# Nanobody mutations against an acyl carrier protein

The target is the acyl carrier protein from Flavobacteriaceae.

Target sequence: MKEQLIAIVKEALELENENVSLTDHLSSYESWDSLGRLSLMALIDESFDIQLSDEEFNSFETIEDLHKALVAKKQ

Starting nanobody, the first template (each chain numbered sequentially from 1): QVQLVESGGGLVQPGGSLRLSCAASGFTLSRRFASWVRQAPGEGFEWVSSIYRNGATSDGDSAKGRFTTSRDDAKNTLYLQMSNLQPEDTGVYYCATFSRDPSGRLRISWGQGTQVTVSS

Structure prediction before any mutation:
């Protein structure tokens, strides 16, 4: 899941040519805008069949926060 | 051929209501993540409200408590019910869907947009 999530974040935020770490803050990326967020929501739904609420999505500061939330929802 | 057609925009006074429609053709709307997005003049796109493939909704900050997204699968149509509209809600409202193209890249399909103007 962890590696797949990093790939999804890279695709949604157009970061395929950059190093991306779980500890990176999402707000540090220029592509973290309304369309980037929507692309990420779409890819998570497609890849994991997980639907994030707006409250959950707004609570994440790092990719690690997102990873933890996804792990919890698949249990 | 994929097509999205927004309608229902117009001029309303502050406090007013509008219902936007997005008629989809060429694909099954319920098989895609879909969203309402808006753009005011000179600004970037702002997330308004989304609906997942399973029908769950998620709202951007501007929509909470005022706007409701719904989908009619039989009509292949997405709706946005807007209430208590304010001048800050003025802009072009787009229906957007997210899917993979033949090369495997995520693509956003857009409609032409419908203008909403809130002014006294």
């Amino acid at each position: 899941m962890k590696e797949q999530l990093i790939a999804i974040v890279k695709e949604a935020l157009e970061l395929e040519n950059e190093n991306v770490s779980l500890t990176d803050h999402l707000s540090s990326y220029e592509s973290w805008d309304s369309l980037g967020r929507l692309s990420l929501m779409a890819l998570i739904d497609e890849s994991f069949d997980i639907q994030l609420s707006d409250e959950e999505f707004n609570s994440f500061e790092t990719i690690e926060d997102l990873h933890k939330a996804l792990v919890a929802k698949k249990q | 051929q994929v097509q999205l057609v927004e309608s229902g925009g117009g001029l309303v006074q502050p406090g007013g209501s509008l219902r936007l429609s997005c008629a989809a053709s060429g694909f099954t709307l319920s098989r895609r993540f879909a969203s309402w997005v808006r753009q005011a003049p000179g600004e970037g796109f702002e997330w308004v409200s989304s609906i997942y493939r399973n029908g769950a909704t998620s709202d951007g900050d501007s929509a909470k408590g005022r706007f409701t997204t719904s989908r009619d699968d039989a009509k292949n149509t997405l709706y946005l019910q807007m209430s208590n509209l304010q001048p800050e809600d003025t802009g072009v409202y787009y229906c957007a869907t997210f899917s993979r193209d033949p090369s495997g890249r995520l693509r956003i399909s857009w409609g032409q947009g419908t203008q909403v103007t809130v002014s006294s």

All structures and all changes in binding described here are computed predictions; nothing was measured in a lab.

## Tyr52Asp with Leu106Ile

The first candidate carries two mutations. In the template, Tyr52 (CDR2) rests against the target's Met41, Asp45, Gln51 and Leu52, and its side chain hydrogen-bonds to the backbone of target Leu52. Leu106 (CDR3) sits against target Ser39 and Leu43.

This candidate is less likely to bind, by the model, so the template stays as it was. Asp52 keeps only Gln51 as a packing partner and lies near target Asp45, while Ile106 holds Leu43 and gains a backbone hydrogen bond to Glu11. A likely reason is repulsion between two negative charges, Asp52 and Asp45.

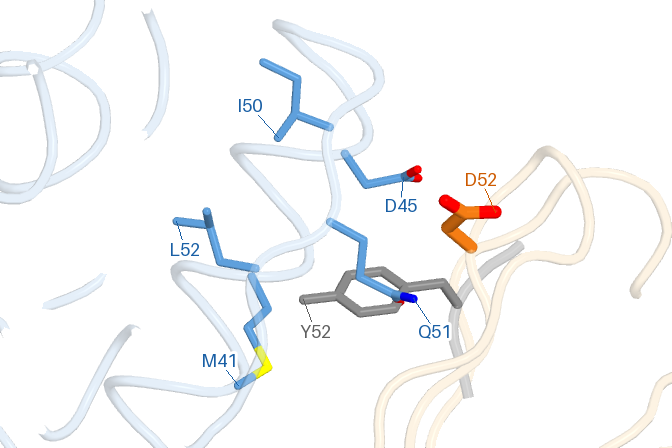
Tyr52Asp, with the old side chain in gray, the new one in orange and target residues Met41, Asp45, Ile50, Gln51 and Leu52 in blue. These views use one predicted model apiece and draw its polar contacts as dashes; the text follows the consensus of the predictions, so the two can differ.

## Phe33Trp with Arg105Pro

Phe33 (CDR1) nestles against target Leu38, Met41 and Ala42. Arg105 (CDR3) makes only slight contact with target Glu11.

The modelled interface deteriorates sharply, and both mutations are dropped. Neither Trp33 nor Pro105 is placed with any confidence, so there are no new contacts to interpret. Perhaps the bulkier tryptophan does not fit the space that phenylalanine fills, but the pair leaves that open.

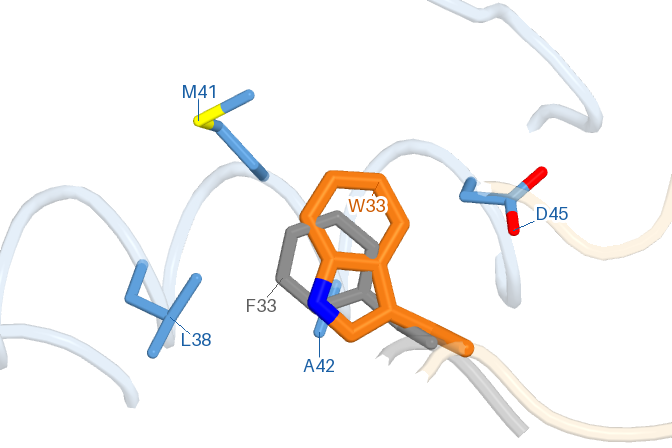
Phe33Trp near target residues Leu38, Met41, Ala42 and Asp45.

## Arg100Leu with Leu106Tyr

Arg100 (CDR3) forms salt bridges with target Glu11 and Glu46. Its neighbor Leu106 covers target Ser39 and Leu43.

Predicted binding is reduced, and the template is kept. Leu100 has only a faint contact with Glu46. Tyr106 still reaches Leu43, adds Glu11 through packing and a backbone hydrogen bond, and leaves Ser39. The loss of two charge pairings probably matters, though Tyr106 could share the blame.

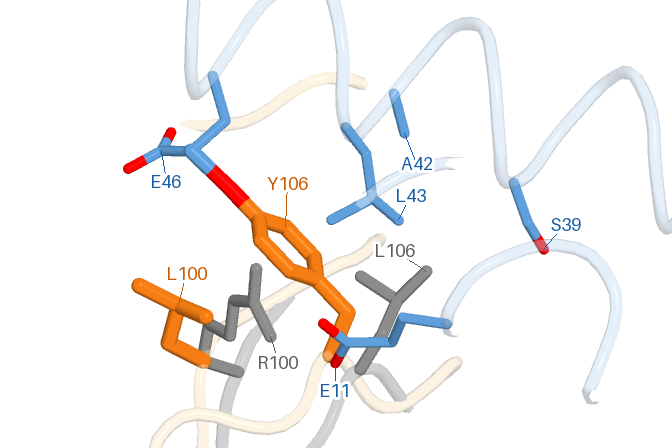
Arg100Leu and Leu106Tyr near target residues Glu11, Ser39, Ala42, Leu43 and Glu46.

## Arg53Met with Gly104Pro

Arg53 (CDR2) pairs with target Asp45 through a salt bridge, packing and a side-chain hydrogen bond to that residue's backbone. Gly104 (CDR3) only grazes target Glu11.

Predicted binding is essentially unchanged, and the template stays. Met53 still lies against Asp45 and hydrogen-bonds to it through its own backbone, while Pro104 has no lasting contact. Arg100 also picks up contact with Leu43. These remaining and added contacts may offset the lost salt bridge.

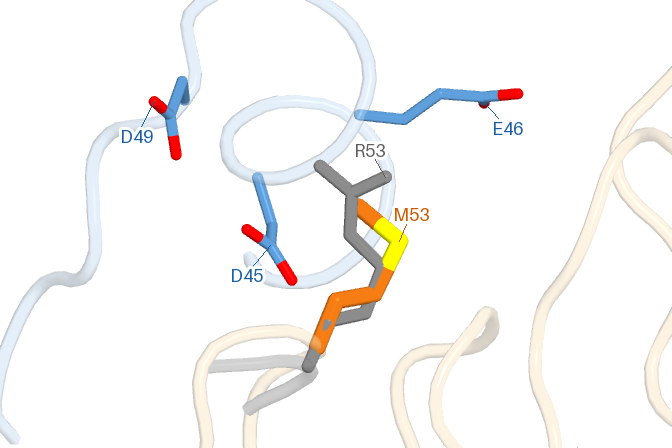
Arg53Met near target residues Asp45, Glu46 and Asp49.

## Tyr52Gln with Leu106Ile

Tyr52 is replaced again, this time by a neutral polar residue, giving up its contacts with Met41, Asp45, Gln51 and Leu52 of the target. Leu106, against Ser39 and Leu43, again becomes isoleucine.

The pair is expected to hurt binding, so neither mutation is kept. Gln52 hydrogen-bonds to Asp45 and to the backbone of Ile50, but no longer covers Met41 or Leu52. Ile106 contacts Glu11 and Leu43. Polar glutamine is probably a poor substitute for an aromatic ring beside Met41.

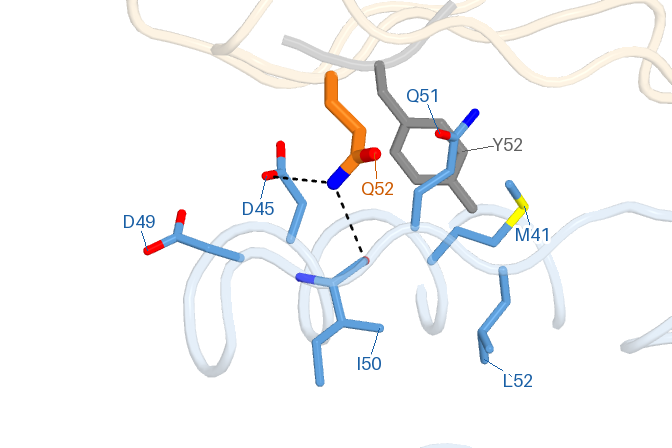
Tyr52Gln near target residues Met41, Asp45, Asp49, Ile50, Gln51 and Leu52.

## Asn54Pro with Leu106Phe

Asn54 (CDR2) both hydrogen-bonds to target Gln51 and rests against it. Leu106 still occupies its place by Ser39 and Leu43.

By the model, this candidate is less likely to bind than the template, which carries on unaltered. Phe106 actually touches more of the target: Glu11, Ser39, Ala42 and Leu43. Pro54 keeps its packing with Gln51 but loses the hydrogen bond, as its side chain has no polar group, and that may be the cost.

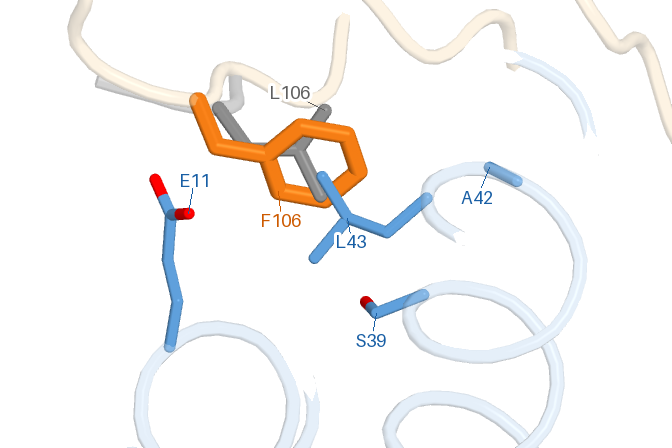
Leu106Phe near target residues Glu11, Ser39, Ala42 and Leu43.

## Ser58Gln with Phe98Gly

The side chain of Ser58 (CDR2) hydrogen-bonds to the backbone of target Asp54. Phe98 (CDR3) covers target Leu38, Ser39 and Ala42.

The model gives a predicted loss, and the template remains. Gln58 shifts to Ser53 without the Asp54 hydrogen bond, and Gly98 has no steady contact. Removing a large hydrophobic side chain from beside Leu38 and Ala42 is the likelier cause, although the two effects are not separated.

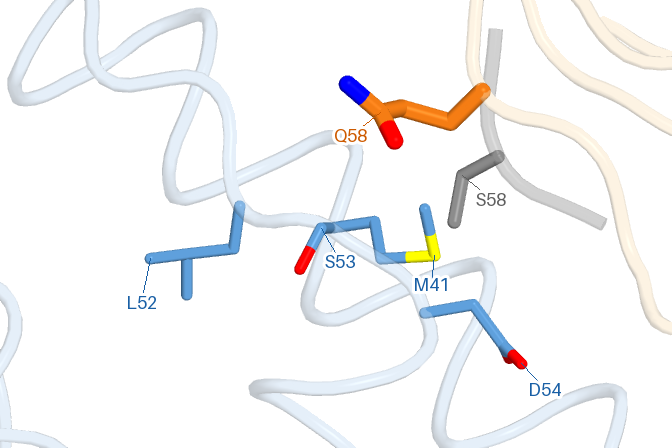
Ser58Gln near target residues Met41, Leu52, Ser53 and Asp54.

## Phe98Leu with Arg100Lys

Phe98, on Leu38, Ser39 and Ala42, changes to a smaller hydrophobic residue. Arg100, paired with Glu11 and Glu46, changes to the other common positively charged one.

The modelled interface deteriorates, and both mutations are discarded. Leu98 touches the same three target residues as before, whereas Lys100 has just a light contact with Glu11. Keeping a positive charge is evidently not enough to keep the modelled salt bridges, and their loss may explain the result.

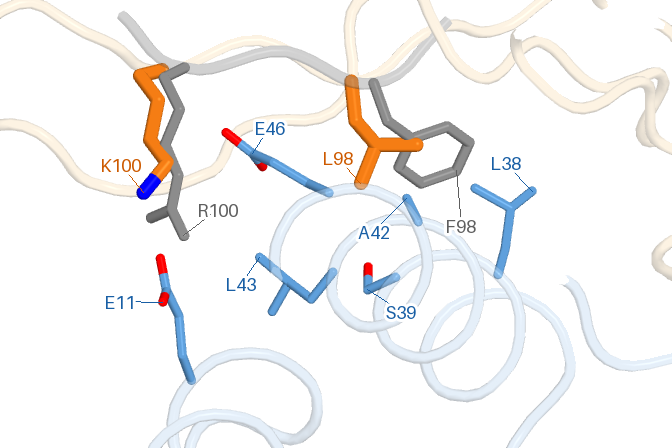
Phe98Leu and Arg100Lys near target residues Glu11, Leu38, Ser39, Ala42, Leu43 and Glu46.

## Ala56Arg with Ser58Glu

Ala56 (CDR2) has no steady contact with the target. Ser58 makes its side-chain hydrogen bond to the backbone of Asp54.

Predicted binding is improved, and both mutations are carried forward in a new template. Arg56 now lies against Gln51 and hydrogen-bonds to its backbone. Glu58 retains the bond to the Asp54 backbone and adds contact with Ser53. The longer side chains probably help by reaching more of the target, but the pair doesn't show which one matters.

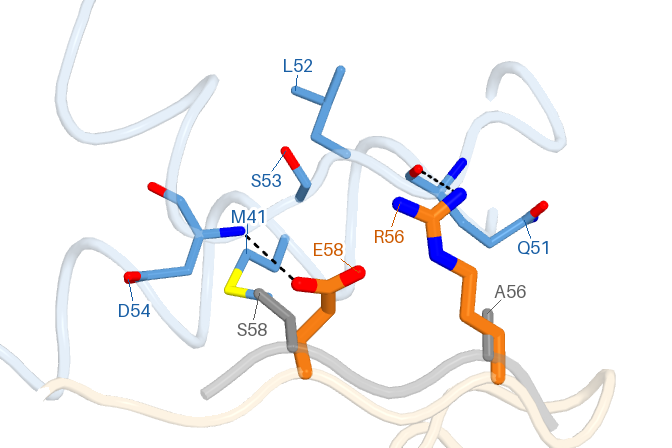
Ala56Arg and Ser58Glu near target residues Met41, Gln51, Leu52, Ser53 and Asp54.

## Tyr52Asp with Phe98Ser

In the new template, Tyr52 rests against Met41, Asp45 and Gln51 and hydrogen-bonds to the backbone of target Leu52. Phe98 still covers Leu38, Ser39 and Ala42.

A large predicted loss follows, so the template is retained. Asp52 again sits near the like-charged Asp45, and Ser98 has little more than a brush with Ala42. Losing two aromatic side chains at once is a plausible cause.

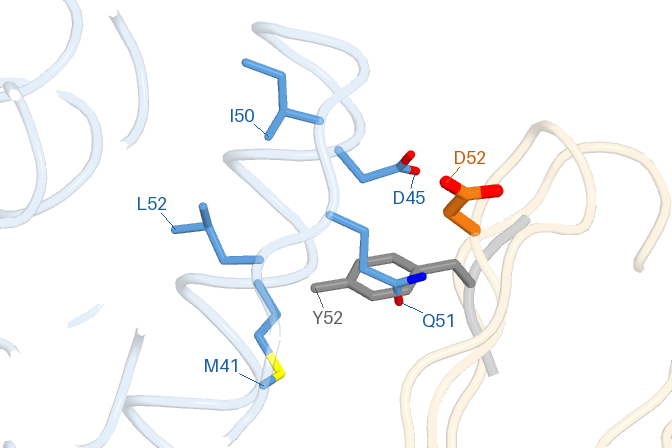
Tyr52Asp near target residues Met41, Asp45, Ile50, Gln51 and Leu52.

## Arg56Trp with Arg105Phe

Arg56 holds Gln51 through packing and a hydrogen bond to its backbone. Arg105 now forms a salt bridge with target Glu16.

Predicted binding stays about level, and the template is not replaced. Trp56 and Phe105 make only marginal contact with Gln51 and Glu11, respectively, though Leu106 gains packing with Glu11. The lost contacts would suggest a penalty, so they don't explain this result.

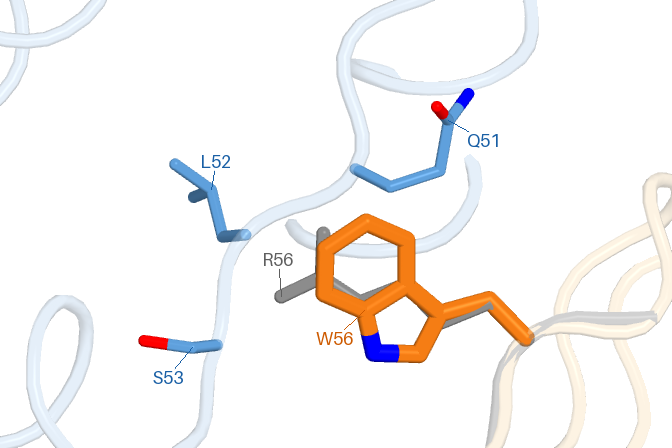
Arg56Trp near target residues Gln51, Leu52 and Ser53.

## Arg53Asn with Arg105His

Arg53 retains its salt bridge, packing and hydrogen bond with Asp45. Arg105 is still paired with Glu16.

This combination is expected to hurt, and the template stands. Asn53 gains hydrogen bonds to Asp45, Asp49 and Gln51, while His105 scarcely meets Glu11. Both salt bridges disappear, which may contribute. Yet Met53 and Phe105 also lost them, in separate candidates, without a predicted penalty, so the contacts give no full explanation.

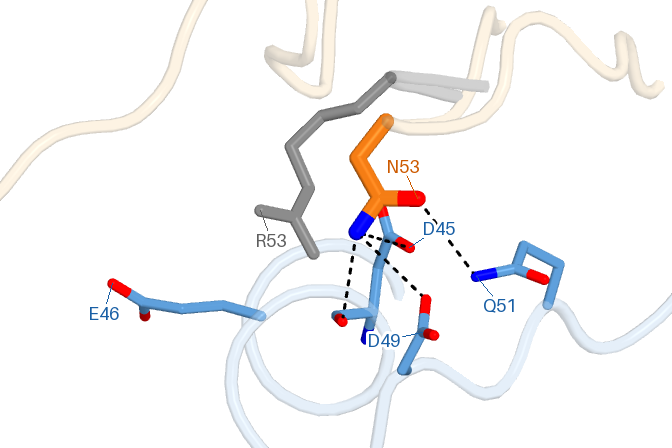
Arg53Asn near target residues Asp45, Glu46, Asp49 and Gln51.

## Phe33Thr with Tyr52Leu

Phe33 sits on Leu38, Met41 and Ala42. Tyr52 covers Met41, Asp45 and Gln51 and bonds to the backbone of target Leu52.

By the model, this candidate is far less likely to bind, and neither mutation is kept. Thr33 keeps only Ala42 and gains a hydrogen bond to Asp45. Leu52 in the binder touches the same three residues as Tyr52 but loses the hydrogen bond. The small, polar threonine probably covers this hydrophobic patch poorly.

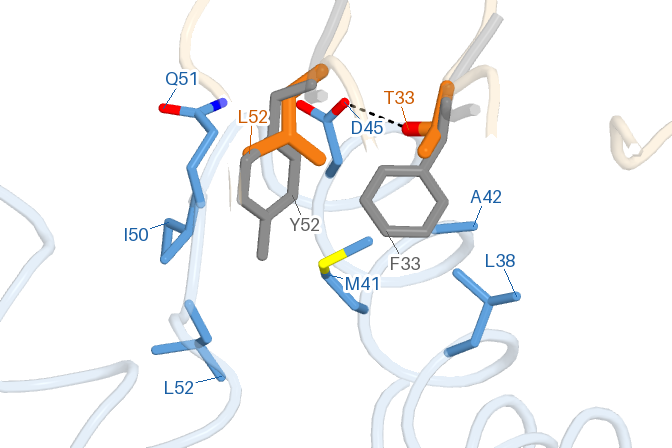
Phe33Thr and Tyr52Leu near target residues Leu38, Met41, Ala42, Asp45, Ile50, Gln51 and Leu52.

## Phe33Met with Tyr52Arg

The same two aromatic residues change again: Phe33 on Leu38, Met41 and Ala42, and Tyr52 on Met41, Asp45 and Gln51 with its bond to the Leu52 backbone.

The modelled interface deteriorates badly once more, leaving the template in place. Met33 loses Leu38. Arg52 preserves the hydrogen bond to target Leu52 as well as contact with Met41 and Gln51. That bond alone evidently doesn't rescue the candidate; the loss of two aromatic rings may be what counts.

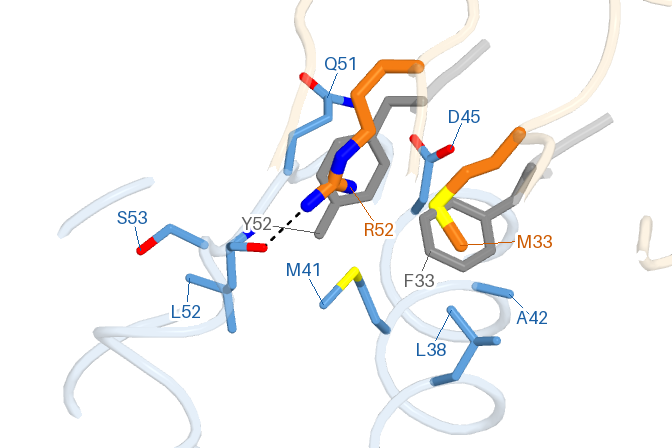
Phe33Met and Tyr52Arg near target residues Leu38, Met41, Ala42, Asp45, Gln51, Leu52 and Ser53.

## Tyr52Phe with Arg100Leu

Tyr52 keeps its ring but loses its hydroxyl, and with it the hydrogen bond to the backbone of target Leu52. Arg100, which has salt bridges with Glu11 and Glu46, becomes leucine.

Here the model predicts a large gain, and both mutations enter the template. Phe52 still rests against Met41, Asp45 and Gln51. Leu100 lies against Leu43 and Glu46, with a backbone hydrogen bond to Glu46, and Arg53 adds a salt bridge with Asp49. Hydrophobic contact between Leu100 and Leu43 may help, but the two mutations are not tested apart.

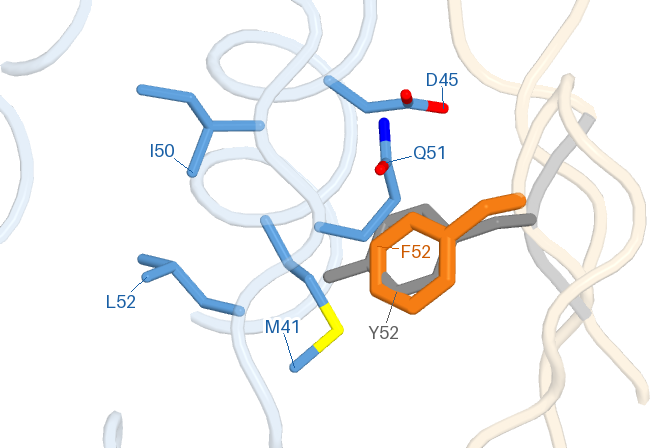
Tyr52Phe near target residues Met41, Asp45, Ile50, Gln51 and Leu52.

## Phe33Leu with Arg53His

Phe33 keeps its place on Leu38, Met41 and Ala42. Arg53 now has salt bridges with both Asp45 and Asp49, along with packing against Asp45 and Glu46.

Predicted binding is greatly reduced, and the template is unchanged. Leu33 no longer reaches Leu38. His53 hydrogen-bonds to Asp45, Asp49 and Gln51 but has neither salt bridge. The smaller side chain at 33 and the weaker charge pairing at 53 could both contribute.

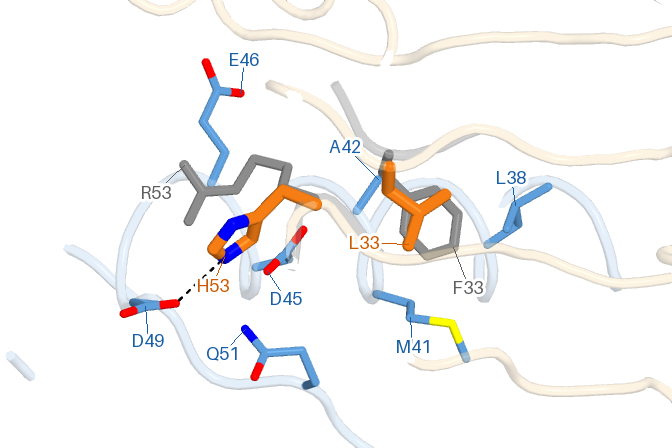
Phe33Leu and Arg53His near target residues Leu38, Met41, Ala42, Asp45, Glu46, Asp49 and Gln51.

## Ser35Thr with Arg56Ile

Ser35 (CDR1) has a minor contact with Leu38. Arg56 lies on Gln51 and hydrogen-bonds to its backbone.

The model sees no real difference, and the template carries on. Thr35 behaves like Ser35, while Ile56 loses the hydrogen bond and nearly all contact with Gln51. The Arg56 contacts therefore seem to add little on their own.

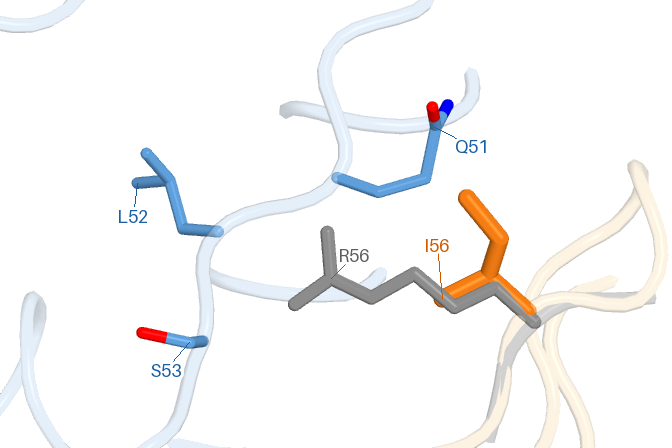
Arg56Ile near target residues Gln51, Leu52 and Ser53.

## Asn54Pro with Leu106His

Asn54 hydrogen-bonds to Gln51 and rests against it. Leu106 now contacts Glu11 and Leu43, with a backbone hydrogen bond to Glu11.

The candidate is less likely to bind, by the model, and the template is kept. His106 preserves those contacts and adds packing and a hydrogen bond with Ser39. Pro54 again loses the hydrogen bond to Gln51, a possible cause that the contacts gained at 106 don't offset.

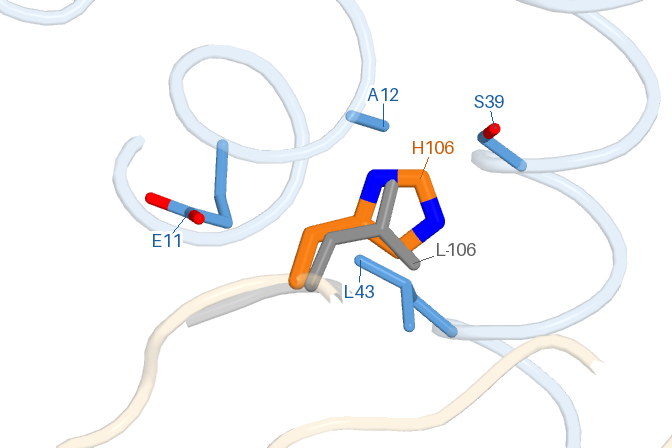
Leu106His near target residues Glu11, Ala12, Ser39 and Leu43.

## The final design

The last template is the overall best, with a large predicted improvement over the start. It carries Tyr52Phe, Ala56Arg, Ser58Glu and Arg100Leu.

Final sequence: QVQLVESGGGLVQPGGSLRLSCAASGFTLSRRFASWVRQAPGEGFEWVSSIFRNGRTEDGDSAKGRFTTSRDDAKNTLYLQMSNLQPEDTGVYYCATFSLDPSGRLRISWGQGTQVTVSS

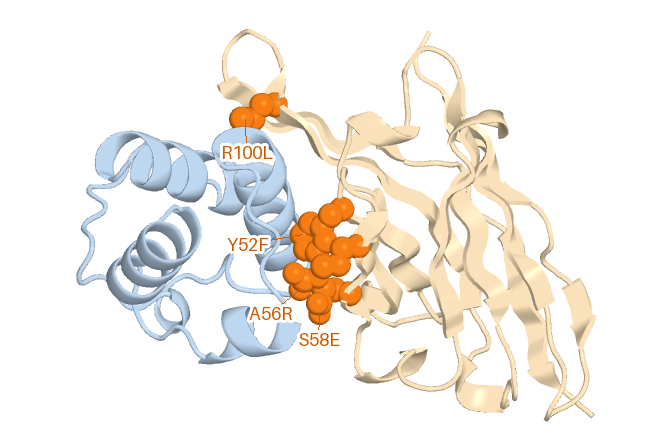
The whole final complex, with the target in pale blue, the binder in pale orange and the side chains that differ from the start as orange spheres.

## What this target wants from a binder

The predictions favor aromatic side chains over the target's hydrophobic patch. Phe33 covers Leu38, Met41 and Ala42, and every replacement tried (Trp, Thr, Met, Leu) belongs to a candidate with a large predicted loss. Phe98 sits beside it, and Gly, Leu and Ser all appear in weaker candidates. At 52, Phe is favored over Tyr, although it arrived with Arg100Leu; Asp, Gln, Leu and Arg all accompany losses. Since all these mutations came in pairs, the size of each effect is uncertain.

Leucine looks best at 106, where Ile, Tyr, Phe and His bring no predicted gain. At 100, the surroundings matter: leucine accompanies a loss beside Tyr106 but a large gain beside Phe52.

Around the target's acidic Asp45 and Asp49, arginine at 53 is a sensible choice, though Met53 was about as good in one pairing. Asn54 is worth keeping for its hydrogen bond to Gln51. Glu58 arrived in an improved pair and holds the Asp54 backbone, while position 56 is tolerant.

What to avoid, as far as the predictions go, is an acidic residue at 52 near Asp45, small or polar replacements at 33 and 98, and proline at 54. Extra contacts alone are also a poor guide: several candidates gained them and were still predicted to bind less well.